Side-chain changes in a minibinder against a 2'-5' RNA ligase

The target was a 2'-5' RNA ligase from Actinomycetota.

Target sequence: MADDESARFAAGQSALVVPVPEAEPRVRDLRNRFDPAARAGVPAHITVVFPFLHGSLVDAATCAALDEIFGRHQYFDVRFDKCGRFPGVLYLAPVPDDPLRRLTDAVVARWPEVRPYGGKYEPHPHLTVAQGQDDTVLDEIESELQPALPFTARVPTVDLVVHNGTAWQHRASFALR

Starting binder sequence: MTKEEIKKEIKQLHFGYLIFNSYAKTPEEAAEYYKEYGVDDDFILWLKVQFDLTKEEAEQLMKEVYS

Backbone model:
């Protein structure tokens, strides 16, 4: 393969994500076709932090700290009624997004080294449907997706996923209150 | 791994990081991102652990990758 121009993930990468199983019937087929994270094993999600700590640094104490952090946050509902865009990317926008931003802030307060830094784009919570596509393809995807909106999802957990060199694997779930 | 193999892997990992965060969609955009913004601190810190590097070594490798 033309490897130096391909995106990849490696064993030891970790992420904190909110799974959104309610999105799956609406986006699974699109994500499998158009989202490398889906092909690497990540279900429909909103990223809280990526990269999180290197997997070699994620131990029982790390997981206990995450459990305590997230256990201080109430579960909440979000509504998805609109798509959004970054260049080459189509996503579903959760509303409200403040509770999601607070989850990210709480992790970063404990581990400042994982602070998301978007040099080009201001980070905001989103559920990616497609990436790496031109606007014509994104328009077609958005049209296909539009009849499945709106929908509501509950956020009861943040999950830790770790890449094993082949695929992303679920490692732990941390309940909100 | 040879230095050239490590640099190839770093370029691919950096592109994966940019895609995952929705910062770039093509290798050309990844190169422009690097040229304009350099390498993000969170990626550099992860890269240091992955390849057992100092910050300076990781930054130098990124420069070589996008030279």
């Amino acid at each position: 393969m033309a490897d130096d121009e391909s995106a990849r993930f490696a064993a030891g990468q970790s992420a904190l994500v909110v799974p959104v199983p309610e999105a799956e019937p609406r986006v699974r087929d699109l994500r499998n076709r158009f989202d490398p994270a889906a092909r690497a094993g990540v279900p429909a999600h909103i990223t809280v932090v990526f990269p999180f700590l290197h997997g070699s640094l994620v131990d029982a104490a790390t997981c206990a700290a995450l459990d305590e952090i997230f256990g201080r946050h109430q579960y909440f509902d979000v509504r998805f009624d609109k798509c959004g865009r970054f260049p080459g990317v189509l996503y579903l926008a959760p509303v409200p997004d403040d509770p999601l931003r607070r989850l990210t802030d709480a992790v970063v307060a404990r581990w400042p080294e994982v602070r998301p830094y978007g040099g080009k784009y201001e980070p905001h919570p989103h559920l990616t449907v497609a990436q790496g596509q031109d606007d014509t393809v994104l328009d077609e995807i958005e049209s296909e997706l539009q009849p499945a909106l709106p929908f509501t999802a509950r956020v009861p957990t943040v999950d830790l996923v770790v890449h094993n060199g082949t695929a992303w694997q679920h490692r732990a779930s941390f309940a909100l209150r | 791994m040879t230095k050239e193999e490590i640099k190839k892997e770093i370029k691919q990992l950096h592109f994966g990081y940019l895609i995952f965060n929705s910062y770039a969609k093509t290798p050309e955009e990844a190169a422009e991102y690097y040229k304009e913004y350099g390498v993000d601190d969170d990626f550099i810190l992860w890269l240091k652990v992955q390849f057992d590097l100092t910050k300076e070594e990781a930054e130098q490798l990124m420069k070589e990758v996008y030279s």

All structures and effects on binding were computed predictions, not measurements.

The first variant carried Y37H, in binder helix 2, and its predicted effect was a reduction in binding relative to the starting design. The tyrosine had rested against target G119 and K120, whereas the histidine variant could not be placed reliably. The smaller, more polar ring may have covered this target loop less well. The starting design remained the parent, meaning the best design so far.

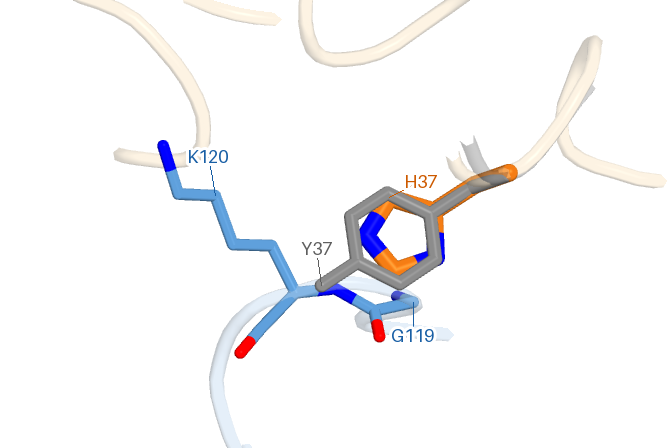
Y37H laid onto the parent's pose near target G119 and K120, with the old side chain gray, the new one orange and target residues blue. Here and below, any dashes link polar atoms that lie close in one sampled model; the discussion ignores those that don't recur across predictions.

The S22P/W46F variant was predicted to associate with the target about as readily as the parent. In a binder loop, proline kept the serine's contact with target F86 but lost V89. In helix 3, phenylalanine kept target Q13 and H54 but no longer reached G12 or P51. Elsewhere, binder I19 lost its backbone hydrogen bond to target Q131, while binder N21 gained contact with target Y117. Neither mutation was kept.

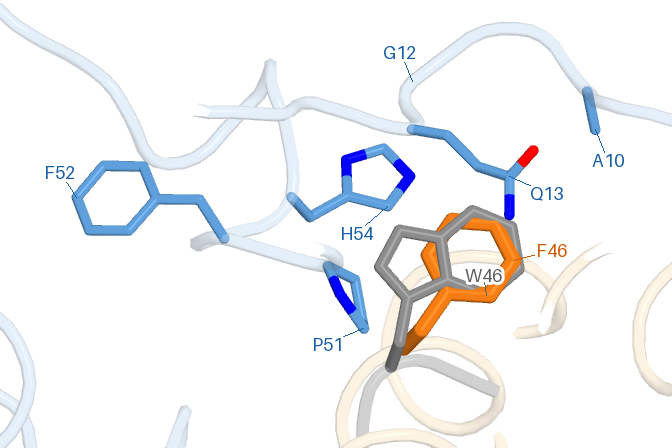
W46F beside target G12, Q13, P51 and H54.

Swapped into the parent, F20Y impaired predicted binding and was dropped. The phenylalanine, in helix 1, had nestled among target F9, T47, F50 and W168, and with tyrosine the binder's placement became uncertain. This largely aromatic pocket probably offered little compensation for stripping water from a hydroxyl group.

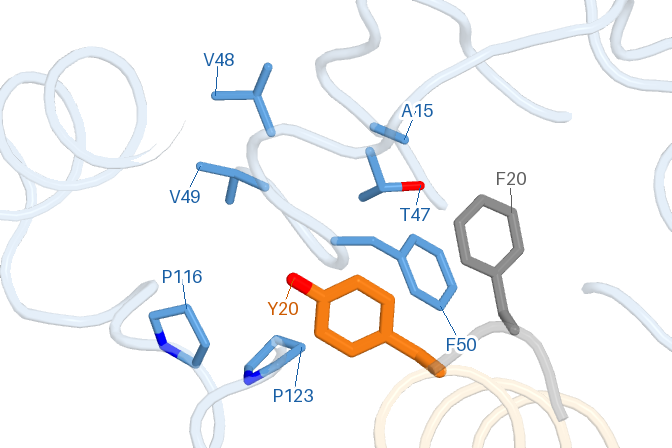
F20Y with target A15, T47, F50 and P116.

The modeled complex suggested that Y17M/Y33F tightened binding greatly. In helix 1, methionine lay against target F50 and P51, as tyrosine had. In helix 2, residue 33 exchanged target K120 for Y117 and Y121, aromatic neighbors that plausibly suited a less polar ring. Binder S22 also gained a hydrogen bond to target T128, and binder F20 gained target V42 while losing T47. The credit could not be divided between the mutations, and both entered the new parent.

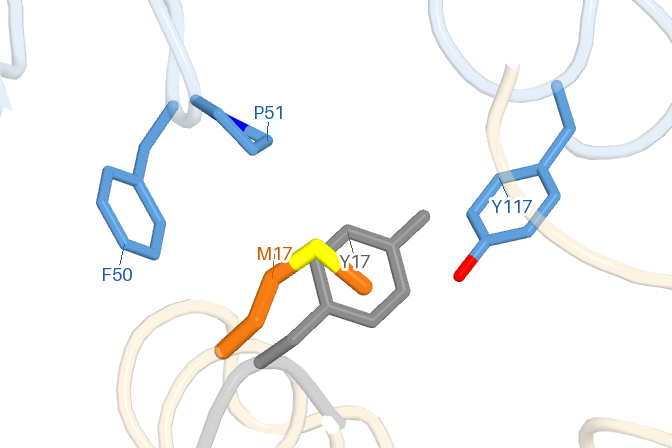
Y17M near target F50, P51 and Y117.

G16E was expected to weaken binding severely. This helix 1 glycine had only grazed target A7, R8 and F9, and the glutamate variant had no dependable pose. Having no side chain probably let the helix lie close to the target loop, so sparse contact need not have meant spare room. Glycine stayed.

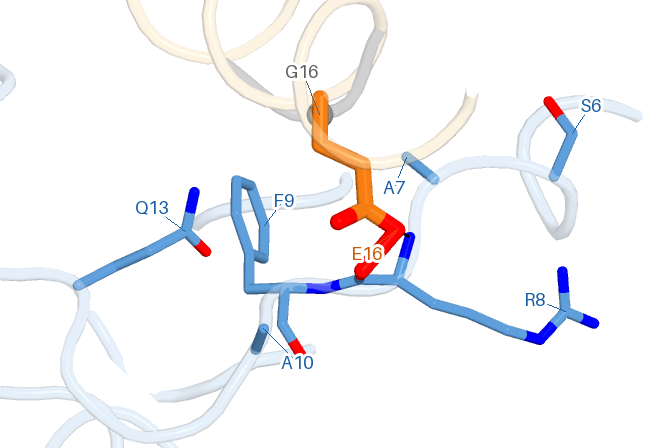
G16E alongside target A7, R8 and F9.

As a result of D41K, predicted affinity was neither clearly gained nor lost. In helix 3, the aspartate had scarcely reached target E113, while lysine lay against it. Opposite charges can attract, but water may have screened this pair too well for it to matter. The parent was unchanged.

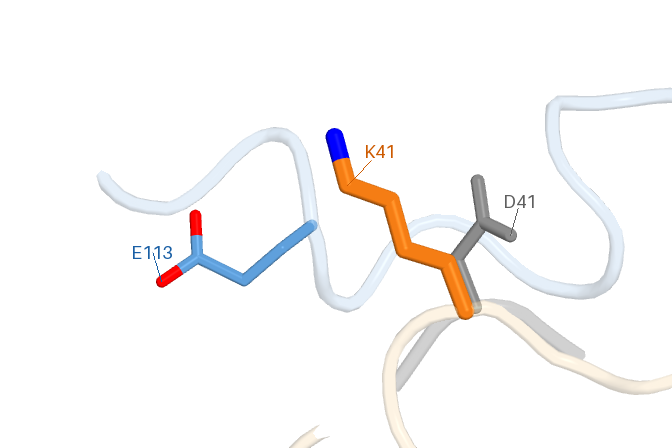
D41K next to target E113.

The computed effect of L13W/Y37M was a large reduction in binding. Binder L13, in helix 1, had contacted target R8, F9 and A10, and in this parent binder Y37 met target Y117 and Y121. No reliable complex emerged. Tryptophan may have crowded the first site, or methionine may have weakened aromatic packing at the second, and both were discarded.

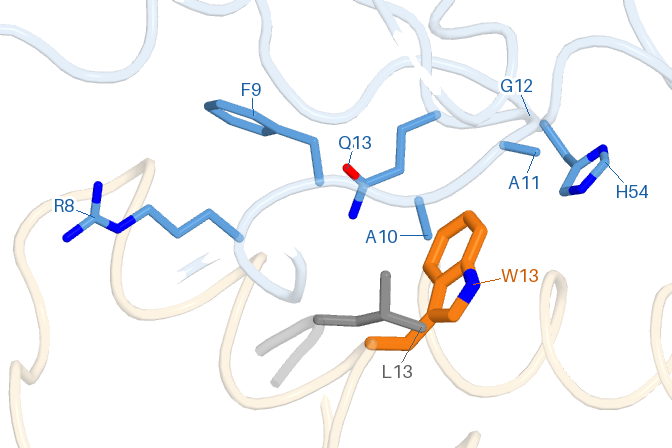
L13W with target R8, F9 and A10.

The V39A variant was predicted to associate more readily than the parent. This binder loop position only brushed target Y117, with either valine or alanine, and binder Q12 lost a contact with target D4. The contacts did not explain the gain. V39A joined Y17M/Y33F in the new parent.

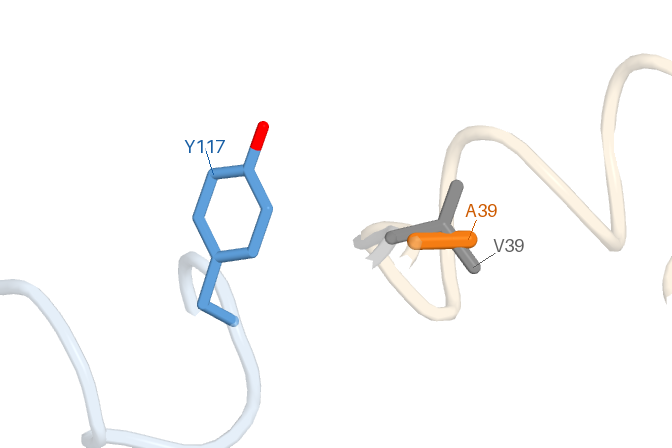
V39A near target Y117.

Introduced into that parent, F43I sharply impaired predicted binding and was rejected. The helix 3 phenylalanine had made only glancing contact with target P51, yet the variant had no trustworthy pose. The ring may have supported the binder's own fold in a way that the smaller, beta-branched isoleucine could not.

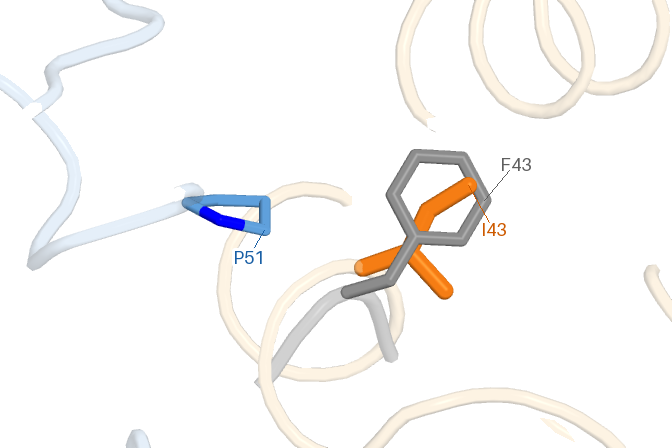
F43I beside target P51.

Modeling suggested that N21F/V49T loosened binding greatly. Binder N21, in helix 1, had hydrogen-bonded to the backbone of target F50, and binder V49, in helix 3, had leaned on target H54. The variant's position was unresolved. A phenylalanine side chain could not supply that hydrogen bond, and threonine added polarity to a packing contact, so either might have been responsible. Neither was retained.

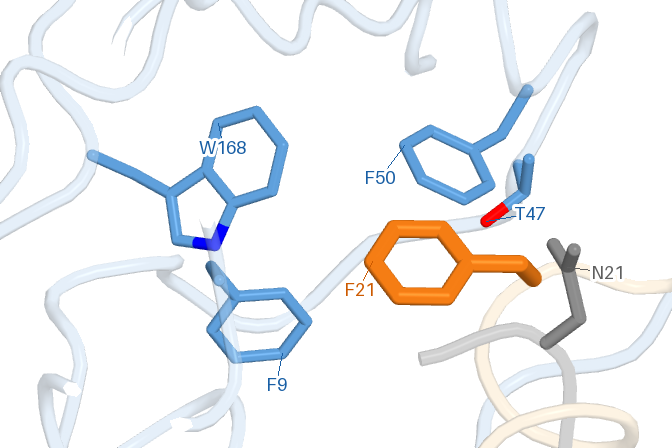
N21F among target F9, T47, F50 and W168.

The expectation for F20D/K25L was weaker binding. Binder F20 had occupied the pocket of target F9, A15, V42, F50 and W168, while binder loop residue K25 touched target G88 and G132. The variant adopted a different pose, with aspartate hydrogen-bonding to target Y117 and leucine against target Y121. The cost of burying a charge may have driven the move, although the two mutations were not separated. The parent stood.

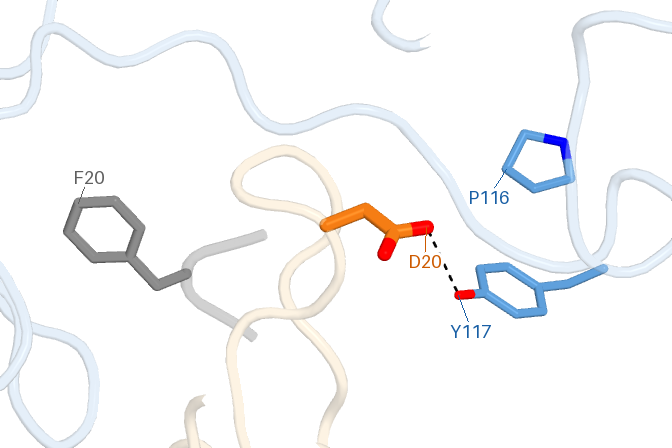
F20D near target P116 and Y117, with the old binder laid onto the new pose.

With F20Q/Y37N, much of the predicted affinity was lost. Polar amides replaced both the binder ring in the pocket and the one against target Y117, K120 and Y121, and no convincing pose remained. Disturbing two aromatic patches together was probably more than the interface could absorb, and the pair was set aside.

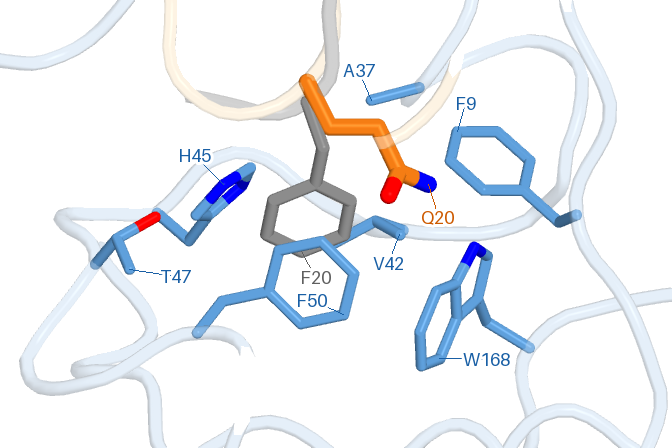
F20Q laid onto the parent's pose among target F9, V42, F50 and W168.

The effect of F20R, judged against the parent, was a large drop in predicted binding. Whereas phenylalanine had sat among target F9, A15, V42, F50 and W168, the arginine variant could not be positioned with confidence. A long, charged side chain presumably matched neither the shape nor the nonpolar lining of the pocket. Phenylalanine was kept.

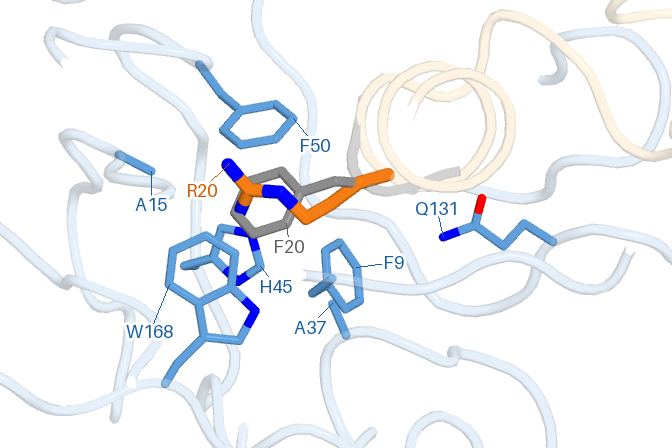
F20R with target F9, A15, F50 and W168.

The K25S variant was predicted to associate far more readily than the parent. Lysine had simply rested against target G88 and G132. Serine instead contacted target Q131 and formed hydrogen bonds to it and to the backbone of G132. Binder F20 also gained target V17 and T47, and binder Q12 regained target D4. The short hydroxyl side chain may have fastened the loop and let helix 1 seat more fully. This variant became the parent.

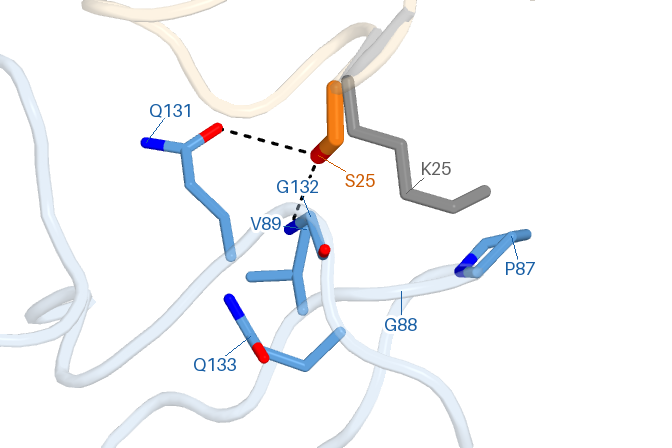
K25S beside target G88, Q131 and G132.

Placed alone in this parent, F20Q impaired predicted binding and was not adopted. Glutamine still touched target F9 and F50 but gave up A15, V17, V42, T47 and W168, and binder N21 lost a backbone hydrogen bond to target H126. The amide apparently could not fill the pocket as the ring had.

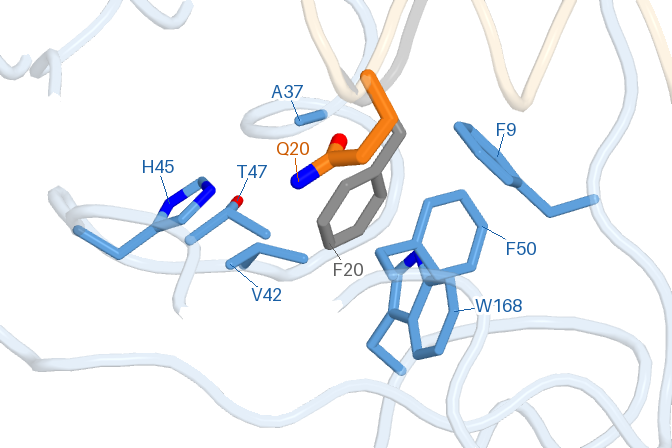
F20Q among target F9, V42, T47, F50 and W168.

The modeled complex indicated that F20Y loosened binding in this parent too. This time the variant had a defined pose, with tyrosine retaining target F9, A15, V42, F50 and W168 but losing V17 and T47. An aromatic ring thus preserved much of the packing, but the hydroxyl probably kept it from seating as well. The parent was retained.

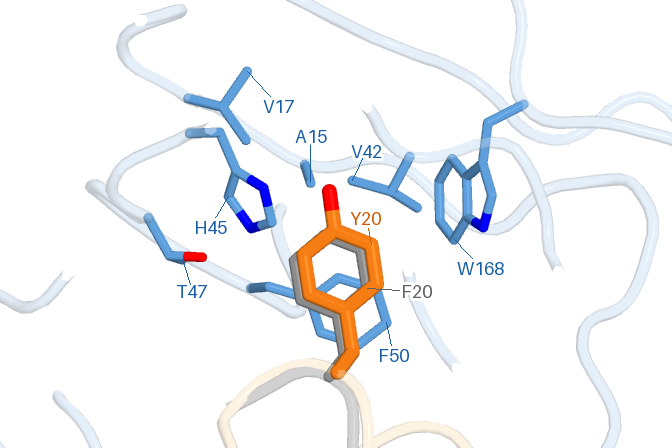
F20Y with target V17, V42, T47, F50 and W168.

The best design overall carried Y17M/K25S/Y33F/V39A. It had a confidently modeled interface and was predicted to bind far better than the starting design.

Final binder sequence: MTKEEIKKEIKQLHFGMLIFNSYASTPEEAAEFYKEYGADDDFILWLKVQFDLTKEEAEQLMKEVYS

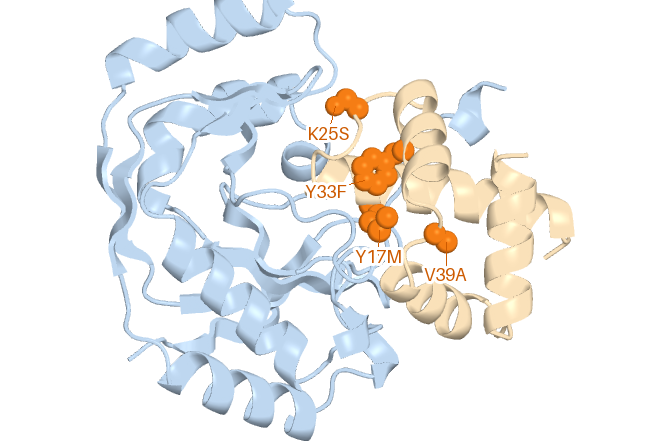
The final complex, with the target pale blue, the binder pale orange and the side chains that differ from the start as orange spheres.

The predictions favored a binder anchored by phenylalanine at position 20, in the pocket lined by target F9, A15, V17, V42, T47, F50 and W168. Nearby, they favored glycine at binder position 16 and a small hydrogen-bonding serine at 25, facing target Q131 and G132. The preferred design also set binder L13 against target F9 and A10, with hydrogen bonds from binder Q12 to target D3 and R8, binder N21 to target F50, and binder S22 to target T128.

Nonpolar M17 and F33 in the binder were favored as a pair, the former on target F50 and P51 and the latter joining binder Y37 on target Y117 and Y121. Alanine at binder position 39 and phenylalanine at 43 were preferred despite little direct contact, whereas D41K and S22P/W46F made little difference. The changes to avoid, by these predictions, were a hydroxyl, amide or charge at binder position 20, glutamate at 16, histidine at 37 and isoleucine at 43. Large aromatics at 13 and 21 were also suspect, although each was tried only alongside another mutation.